A protein surface that mixes charged and greasy side chains poses an awkward problem. A binder has to cover the nonpolar parts while compensating any charged group it pulls away from water. The site here, on an Ig-like domain-containing protein from Gammaproteobacteria, is such a surface: a loop bearing glutamates lies beside strands that carry tyrosines, aspartates and basic residues. The binder is a 114-residue nanobody.

Target sequence: MNNHATRYGLWVLALSALSQPAQASTWQICRMDVRITEVVKRPYPQLQAQILKITPASATVECPEVGTTLTFTPETTDYQAPLPRRQWPGKGQSVRVDYRYLDGICKGDGNDYACRIKHYPLVDR

Starting nanobody: QVQLVETGGGLVQPGGSLRLSCTASGFTLSARTTTWYRQAPGKQRELVAVIYFRGGSTNYTDSVRGRFTISRDNTKNMVYLQMNSLKPEDTAVYYCNVRFLDSWGQGTQVTVSS

A model of the two together, with the target as the first chain:
């Protein structure tokens, strides 16, 4: 048996991995240190912040650029609910946001359209 | 100010080809995931093709796969959509956009009609 038969065995395993069920989209996570610059009231209350530092969760995660303005509704650390207004950071405060998003193609009525799920949990609160 | 400009649209017969161009001012397209969208009258804006910021891998909506090709030219700071085997249902205004940008250009009209 030569080395080519062994390499074909490895390729069979790779093909078996390709036969696995379609993987769900993986959360893209950008850890952002931001400074709150304003509470925007219209059309509904949101925080506006400047991004001071970004750490992607991995090298393949695309993140916004430092210095970019972020407008968001802050969420609990588990991103299951909006943060109560009394717990919102104030103008001038720096906080950490674990920005997470999933981009995808949604299907409906025979059309594909772009969709994004995104969350802005505050961490170390 | 960040701006996106779409060009290259026009009137073309079914089975024809067009190449759309996306240029940006104020940032580098090669560093950002860029997506082509289209919107026909009375319909939602839909994704057509994406080119990812690293490695340049691509993806397409099913209705254009095999007919359209998204590509990037880093030396010109441009992203392209090569559209072949055009069909009347491809008639739409085509927009490019980059990940994390909240604004849109004016788009470029593509009309496929005999």
């Amino acid at each position: 048996m030569n080395n080519h038969a062994t390499r074909y065995g490895l390729w069979v395993l790779a093909l078996s991995a390709l036969s696995q069920p379609a993987q769900a989209s993986t959360w893209q996570i950008c850890r952002m240190d931001v400074r709150i610059t304003e509470v925007v009231k219209r059309p509904y209350p949101q925080l506006q912040a400047q991004i001071l530092k970004i750490t992607p969760a991995s090298a393949t995660v695309e993140c916004p650029e430092v210095g970019t303005t972020l407008t968001f509704t802050p969420e609990t650390t588990d991103y299951q609910a909006p943060l109560p207004r009394r717990q919102w950071p104030g103008k001038g405060q720096s906080v950490r946001v674990d920005y997470r998003y999933l981009d995808g193609i949604c299907k409906g009525d025979g059309n594909d359209y772009a969709c994004r799920i995104k969350h802005y949990p505050l961490v170390d609160r | 100010q960040v701006q996106l400009v779409e060009t290259g649209g026009g009137l073309v017969q079914p089975g024809g080809s067009l190449r759309l161009s996306c240029t940006a001012s104020g940032f580098t397209l090669s560093a950002r995931t860029t997506t082509w969208y289209r919107q026909a009258p009375g319909k939602q804006r839909e994704l057509v093709a994406v080119i990812y910021f690293r490695g340049g891998s691509t993806n397409y909506t099913d209705s254009v796969r095999g007919r359209f090709t998204i590509s990037r030219d880093n030396t010109k700071n441009m992203v392209y959509l090569q559209m072949n085997s055009l069909k009347p249902e491809d008639t739409a205004v085509y927009y490019c956009n980059v990940r994390f940008l909240d604004s849109w250009g004016q788009g470029t009209q593509v009309t496929v009609s005999s």

Residues are numbered sequentially along each chain, not by an antibody scheme. Every structure and every effect on binding below is a model's prediction, plausible perhaps, but never measured. Each variant is compared with the parent sequence, meaning the best design up to that point, and all edits are to the nanobody.

## Variant 1: glycine at 53

The edit p.Phe53Gly removes a CDR2 ring that rests against the target's Thr60, Val61 and Glu62. It is predicted to destabilize the complex severely, and the parent sequence stays. The model can no longer place the nanobody reliably. Glycine leaves nothing to cover this stretch of loop and also loosens the backbone, either of which could explain the loss.

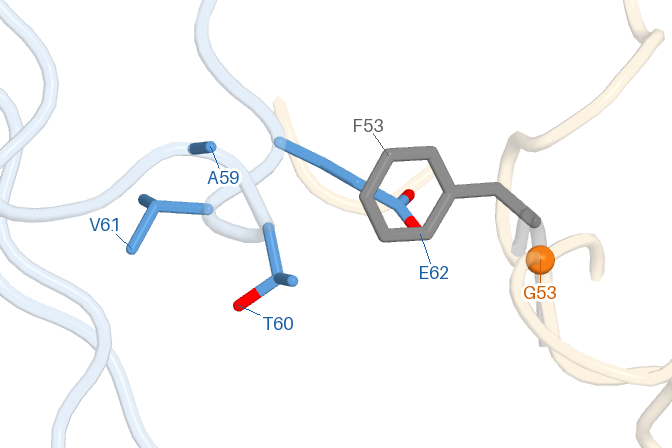
The p.Phe53Gly site beside target residues Ala59 to Glu62, with the old side chain in gray, the new residue in orange and the target in blue. Here and below, any dashes link polar atoms that lie close in one sampled model; the text follows the consensus of the predictions, so the two can differ.

## Variant 2: tryptophan at 59

Asn59, also in CDR2, has no consistent contact with the target, and p.Asn59Trp puts a large ring in its place. The variant scores above the parent sequence and replaces it.

Trp59 lies against the target's Ile105 and Asp112. Elsewhere, the binder's Glu46 meets target Asn111, its Leu47 trades Ala114 for Asp112, and its Arg32 gains a hydrogen bond to the Cys63 backbone. The indole probably helps by covering nonpolar strand surface that asparagine is too small to reach.

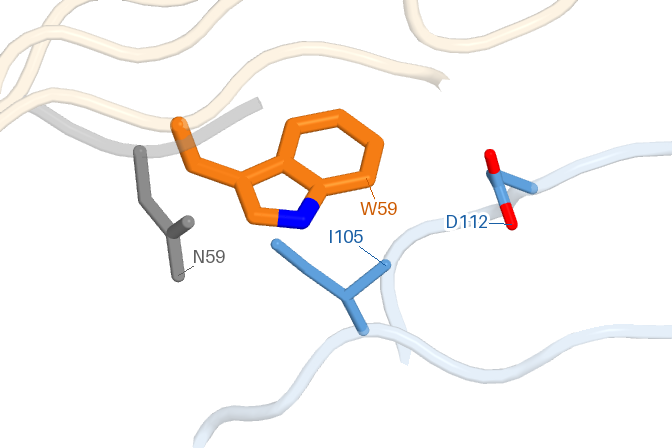
The p.Asn59Trp edit with target residues Ile105 and Asp112.

## Variant 3: histidine at 32

In CDR1, Arg32 forms salt bridges with the target's Glu62 and Glu65, besides its hydrogen bond to the Cys63 backbone. The edit p.Arg32His is strongly disfavored by the calculation and is dropped. No dependable binding geometry emerges. Histidine is shorter and mostly uncharged at neutral pH, so it is probably a poor partner for these glutamates.

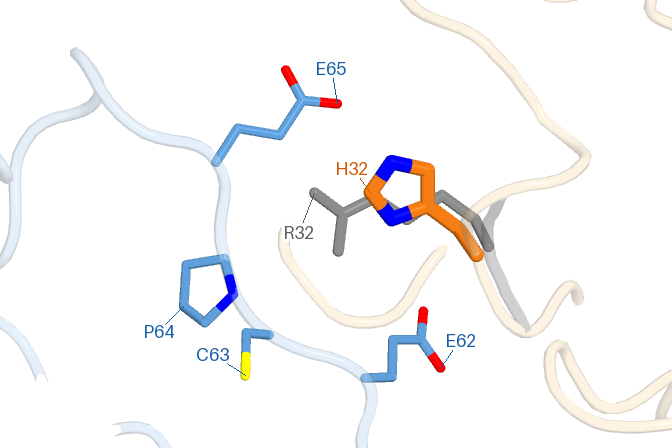
The p.Arg32His edit, overlaid on the parent's pose, with target residues Glu62 to Glu65.

## Variant 4: lysine at 53

With p.Phe53Lys, a flexible cation replaces the ring lying on the target's Thr60, Val61 and Glu62. This scores far below the parent sequence, which is kept. The nanobody's placement becomes uncertain. A positive charge near Glu62 looks attractive on paper, but it apparently cannot make up for losing a broad, flat surface.

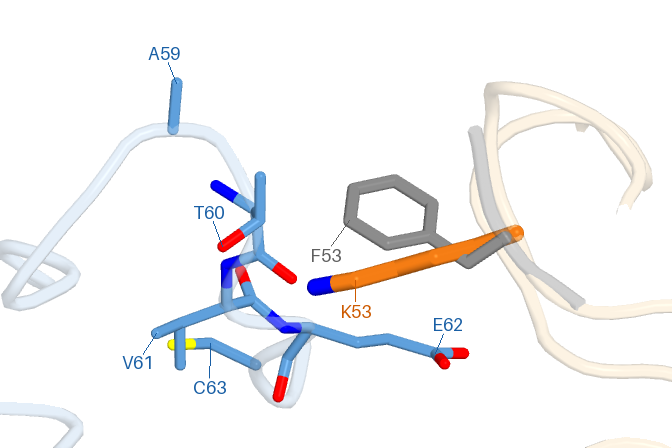
The p.Phe53Lys edit, overlaid on the parent's pose, with target residues Ala59 to Cys63.

## Variant 5: methionine at 53

The edit p.Phe53Met keeps a nonpolar side chain at the same contact with target Thr60 to Glu62. It is predicted to be highly deleterious, so Phe53 remains. The model finds no convincing way to dock this variant. Hydrophobicity alone seems insufficient, which points to the shape or rigidity of the ring.

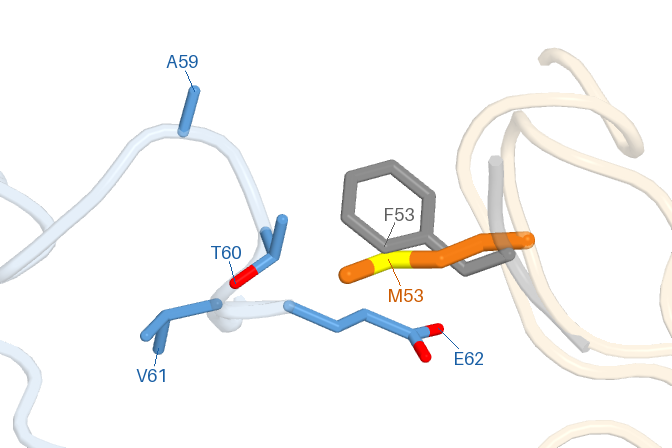
The p.Phe53Met edit, overlaid on the parent's pose, with target residues Ala59 to Glu62.

## Variant 6: methionine at 100

Phe100 in CDR3 sits where the target's loop meets its strands, touching Glu62, Cys63, Pro64, Tyr99 and Tyr101. The edit p.Phe100Met is predicted to stabilize the complex, and it joins Trp59 in the parent sequence.

Met100 keeps these contacts except for Tyr99. Next door, the binder's Arg99 lets go of target Glu62 and gains a hydrogen bond to the Cys115 backbone. A flexible side chain may let CDR3 settle differently, though the contacts alone do not make the gain obvious.

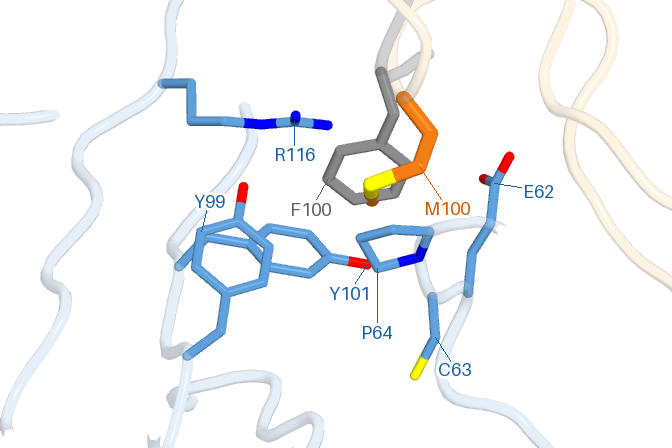
The p.Phe100Met edit, with the old binder overlaid on the new pose, among target residues Glu62 to Pro64, Tyr99, Tyr101 and Arg116.

## Variant 7: histidine at 99

The binder's Arg99 now forms a salt bridge with target Asp103, leans on Ala114 and hydrogen bonds to the backbones of Gly104 and Cys115. It also sits near the like charge of target Arg116. The variant with p.Arg99His is greatly inferior by the score and is set aside.

Its position on the target is unresolved. Any relief from repulsion by Arg116 is presumably outweighed by losing arginine's reach, charge and hydrogen bond donors.

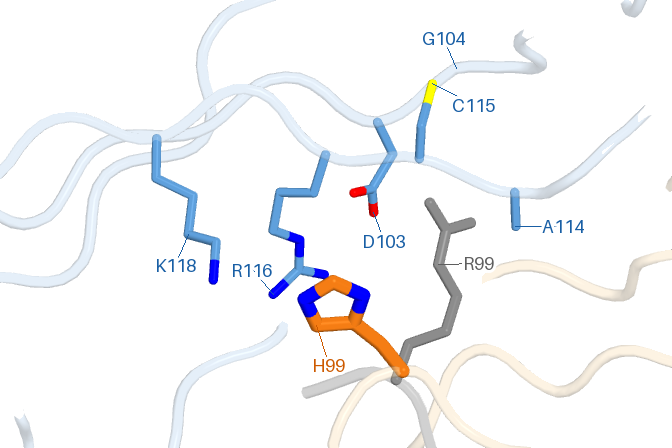
The p.Arg99His edit with target residues including Asp103, Gly104, Ala114, Cys115 and Arg116.

## Variant 8: glutamine at 53

The edit p.Phe53Gln offers a neutral, polar amide to the target's Thr60, Val61 and Glu62 in place of the ring. The calculation disfavors it heavily, leaving the parent sequence unchanged. There is no trustworthy pose to inspect. Like lysine and methionine, glutamine has length but lacks a broad face to lay against the loop, which may be what matters.

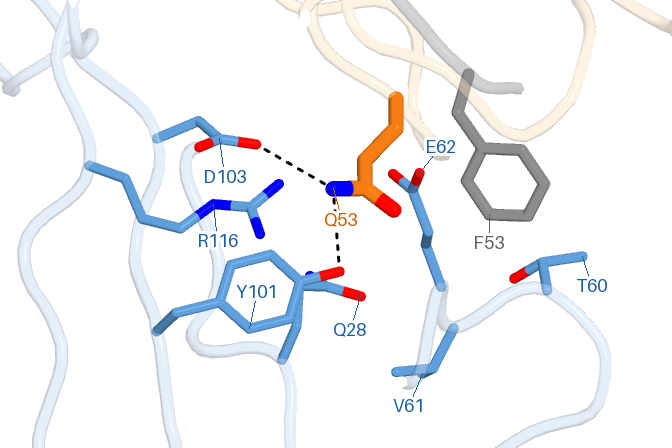
The p.Phe53Gln edit with target residues including Thr60, Val61, Glu62, Tyr101 and Asp103.

## Variant 9: methionine at 54

Arg54 in CDR2 hydrogen bonds to the backbone of target Ala59, and p.Arg54Met substitutes a long but uncharged side chain. The edit is predicted to destabilize the complex sharply and is not kept. The model loses confidence in the docking. Methionine's side chain cannot donate that hydrogen bond, and removing a positive charge near an acidic loop may add to the cost.

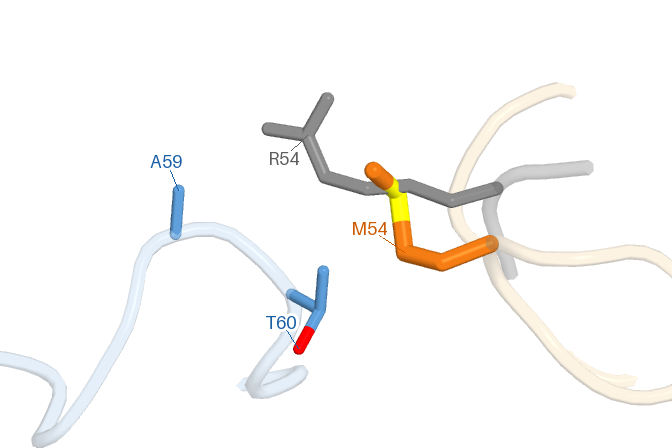
The p.Arg54Met edit with target residues Ala59 and Thr60.

## Variant 10: positions 32, 59 and 101

This variant combines p.Arg32Leu, p.Trp59Arg and p.Leu101Lys. In the parent sequence, Arg32 engages the target's Glu62, Glu65 and Cys63, Trp59 covers Ile105 and Asp112, and Leu101 only grazes Glu65. The combination scores far lower, and none of it is carried forward.

No clear binding mode survives. Losing the charge at 32 and losing the ring at 59 are both plausible causes, but the edits cannot be separated here.

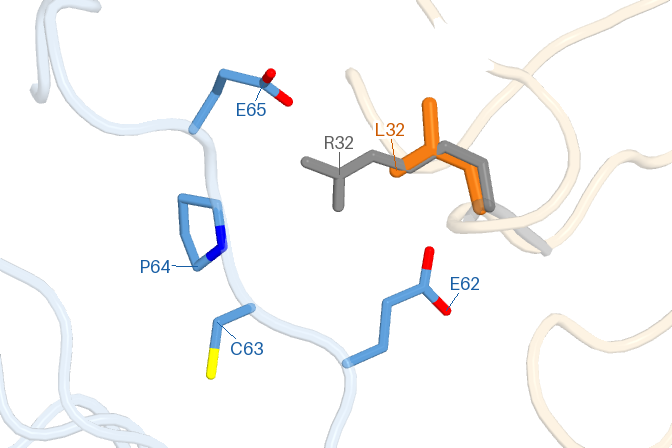
The p.Arg32Leu edit, overlaid on the parent's pose, with target residues Glu62 to Glu65.

## Variant 11: phenylalanine at 101

The edit p.Leu101Phe enlarges the CDR3 residue that brushes target Glu65. It is predicted to be neutral, so the parent sequence keeps leucine. The new ring does rest against Glu65, but a glutamate at the rim of the interface probably offers little nonpolar surface worth burying.

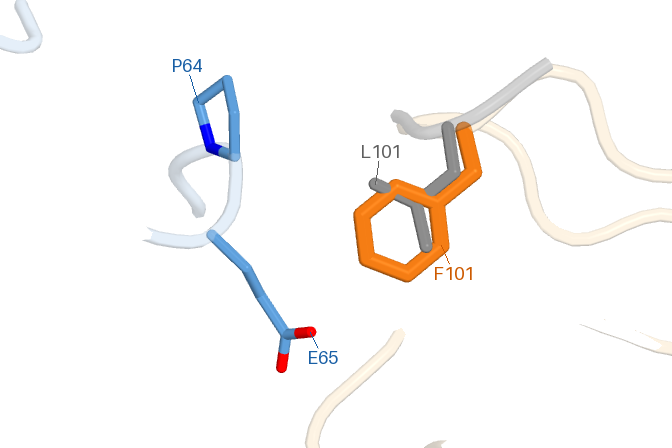
The p.Leu101Phe edit with target residues Pro64 and Glu65.

## Variant 12: methionine at 32

On its own, p.Arg32Met removes the charged group that pairs with target Glu62 and Glu65 and bonds to the Cys63 backbone. The result is far inferior by the score, and Arg32 stays. The nanobody again has no well-defined placement. Methionine preserves much of arginine's length, so together with the histidine result this suggests that the charged, hydrogen-bonding tip is what counts.

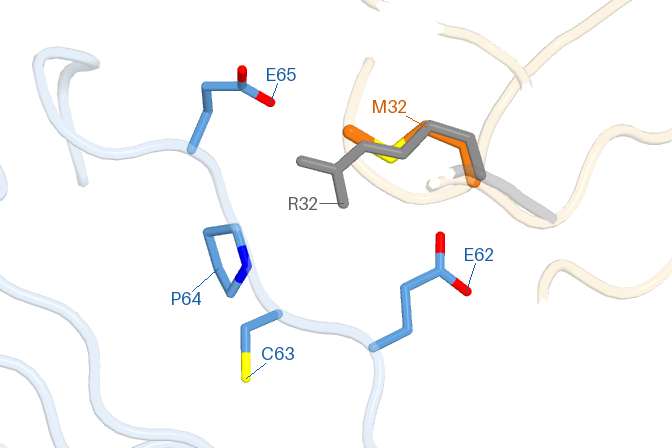
The p.Arg32Met edit, overlaid on the parent's pose, with target residues Glu62 to Glu65.

## Variant 13: lysine at 57

Ser57 in CDR2 makes no lasting contact with the target, and p.Ser57Lys gives it length and a positive charge. The variant scores about level with the parent sequence and is not adopted. Lys57 finds no regular partner either, and extra charge without one seems to accomplish little.

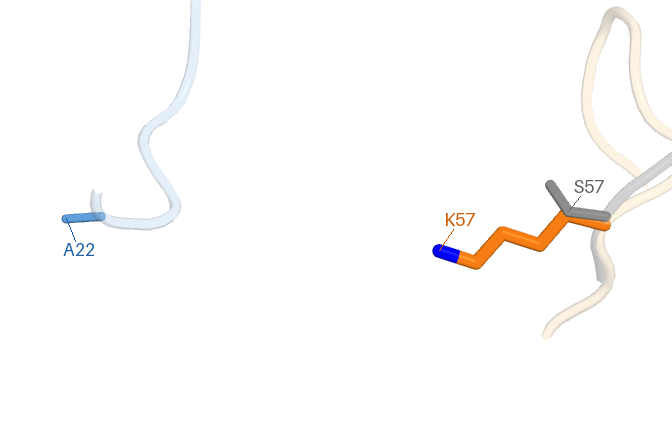
The p.Ser57Lys edit with target residue Ala22.

## Variant 14: arginine at 101

With p.Leu101Arg, the leucine that skims target Glu65 becomes a cation. The calculation is essentially indifferent, and the parent sequence stands.

Arg101 does form a salt bridge with Glu65, and the binder's Arg32 now packs against that glutamate as well. An exposed ion pair often barely repays the cost of shedding water. Since phenylalanine also changes little, position 101 looks peripheral.

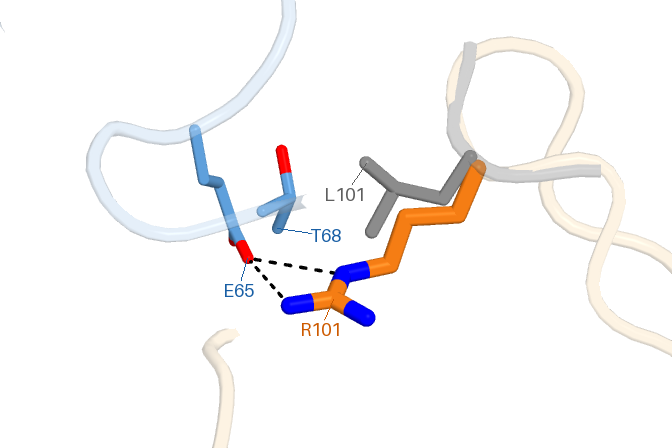
The p.Leu101Arg edit with target residues Glu65 and Thr68.

## Variant 15: proline at 31

Ala31 in CDR1 has only a glancing contact with target Glu62. The edit p.Ala31Pro is predicted to be very deleterious and is discarded. The model cannot settle on a pose, and so small a contact does not explain why. Proline restricts the backbone and removes an amide hydrogen, so it may distort the loop that presents Arg32 and Thr33, the latter hydrogen bonded to target Glu62.

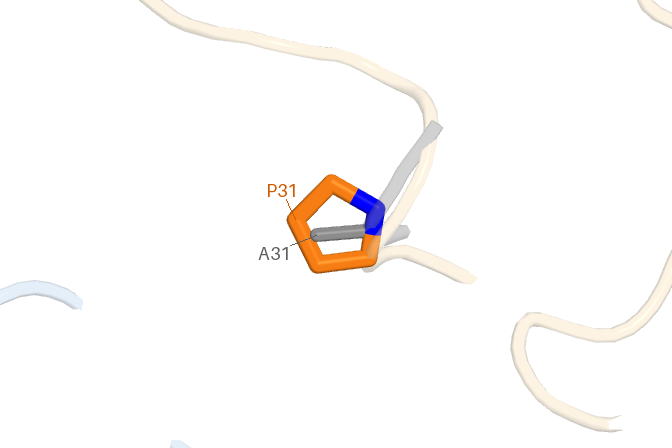
The p.Ala31Pro edit, overlaid on the parent's pose, with no target residue close enough to be drawn.

## Variant 16: positions 27, 54 and 100

Here p.Phe27Asn, p.Arg54Lys and p.Met100Phe arrive together. Phe27 in CDR1 has no steady partner on the target, Arg54 bonds to the Ala59 backbone, and Met100 touches Glu62, Cys63, Pro64 and Tyr101. The set is predicted to be beneficial, and all three edits enter the parent sequence.

Asn27 stays clear of the target, while Lys54 preserves the Ala59 hydrogen bond. The restored Phe100 keeps methionine's contacts and adds target Tyr99 and Arg116. The binder's Arg99 returns to Glu62 and releases Cys115, while Arg32 loses its links to Glu62 and Cys63.

No single edit can take the credit. Methionine outscored phenylalanine at 100 earlier, so either that preference depends on context or the other edits supply the gain.

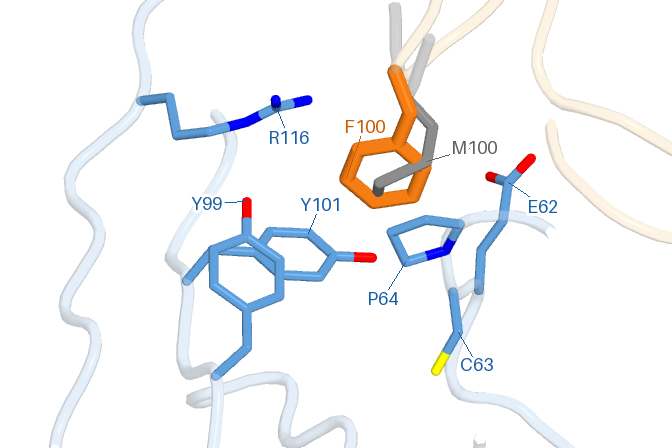
The p.Met100Phe edit among target residues Glu62 to Pro64, Tyr99, Tyr101 and Arg116.

## Variant 17: tryptophan at 100

The edit p.Phe100Trp puts a larger ring into the niche formed by the target's Glu62, Cys63, Pro64, Tyr99, Tyr101 and Arg116. It scores far below the parent sequence, so Phe100 is retained.

Trp100 touches the very same residues, which leaves the drop unexplained by contacts. One possibility is that the niche accommodates methionine or phenylalanine but takes an indole only with strain.

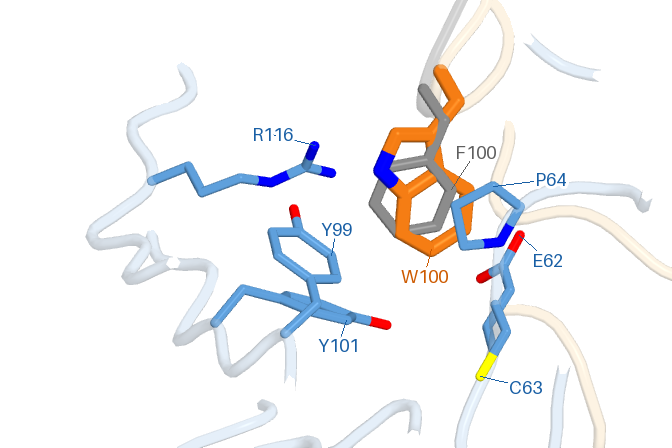
The p.Phe100Trp edit among target residues Glu62 to Pro64, Tyr99, Tyr101 and Arg116.

## Variant 18: positions 52, 53 and 99

The edits are p.Tyr52Leu, p.Phe53Leu and p.Arg99Met. Beforehand, Tyr52 lightly touches target Ile105, Phe53 lies on Thr60 to Glu62, and Arg99 forms salt bridges with Glu62 and Asp103. Together they are predicted to destabilize the complex greatly, and the parent sequence is unchanged.

The nanobody shifts on the target. Leu52 meets Asp103, Leu53 moves to Gln28 and Asp103, and Met99 rests on Ala114 and Cys115. The binder's Thr33 trades its hydrogen bonds with Glu62 for one with Asp103, while Arg32 regains Glu62 and Val50 reaches Ile105. These contacts apparently do not replace the original ones. Earlier single edits make positions 53 and 99 the likely culprits, though their shares are unknown.

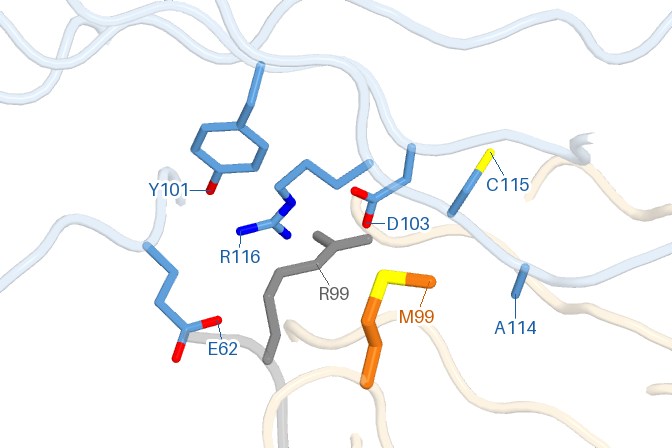
The p.Arg99Met edit with target residues Glu62, Tyr101, Asp103 and Ala114 to Arg116.

## Variant 19: arginine at 53

With p.Phe53Arg, a guanidinium group replaces the ring covering target Thr60, Val61 and Glu62. The variant is plainly disfavored by the calculation and is not kept.

Unlike the other single edits at this position, it retains a defined pose. Arg53 lies against Glu62 and hydrogen bonds to the Ala59 backbone, but no longer packs against Thr60 or Val61. Its flat tip may partly imitate a ring, although the parent sequence has also changed since those other edits.

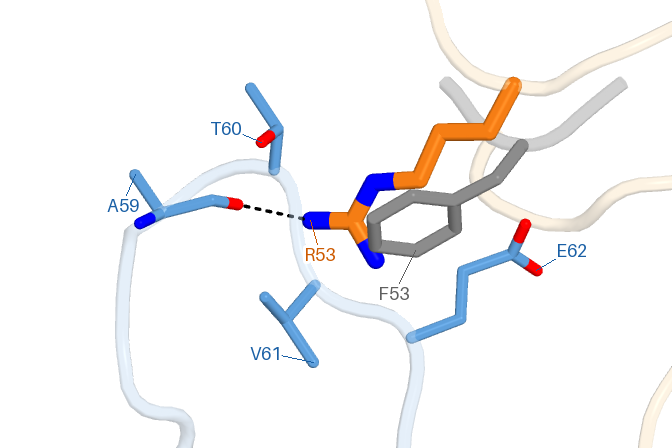
The p.Phe53Arg edit with target residues Ala59 to Glu62.

## The resulting nanobody

The best design is variant 16, which differs from the start by p.Phe27Asn, p.Arg54Lys and p.Asn59Trp, with position 100 back at phenylalanine. It scores far above the starting nanobody, though the model is only moderately confident of its interface.

Final sequence: QVQLVETGGGLVQPGGSLRLSCTASGNTLSARTTTWYRQAPGKQRELVAVIYFKGGSTWYTDSVRGRFTISRDNTKNMVYLQMNSLKPEDTAVYYCNVRFLDSWGQGTQVTVSS

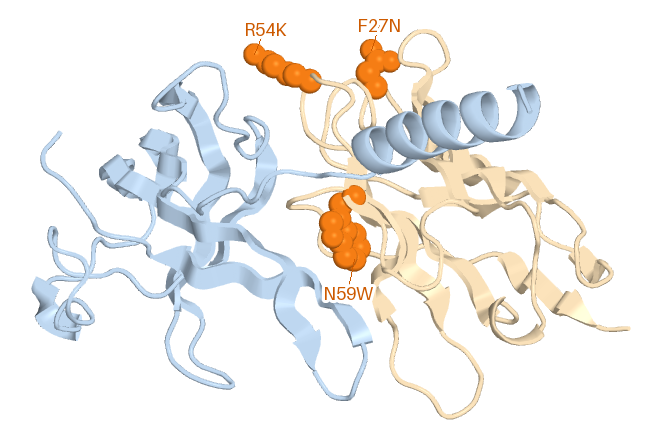
The whole final complex, with the target in pale blue, the binder in pale orange and the side chains that differ from the start as orange spheres.

## What this target wants

Along the target's loop, the predictions favor phenylalanine at binder position 53, covering Thr60 to Glu62, and a positively charged donor at 54, arginine or lysine, for the Ala59 backbone. Thr33 hydrogen bonds to Glu62 in the final model, although it is never varied. Arginine is favored at 99, where it pairs with target Glu62 and Asp103. It is also favored at 32, with the caveat that this is tested only before its contacts loosen in the final design.

Position 100 is best served by a medium-sized nonpolar side chain, phenylalanine or methionine, between the target's Pro64 and Tyr101. On the strands, the calculation favors Trp59 over the target's Ile105 and Asp112, alongside contacts from the framework residues Glu46, Leu47 and Thr61.

The predictions argue against giving up the ring at 53, removing the charge at 32, 54 or 99, placing proline at 31, or enlarging 100 to tryptophan. Added charge at 57, or added charge or bulk at 101, is expected to gain little, even where it creates a new contact.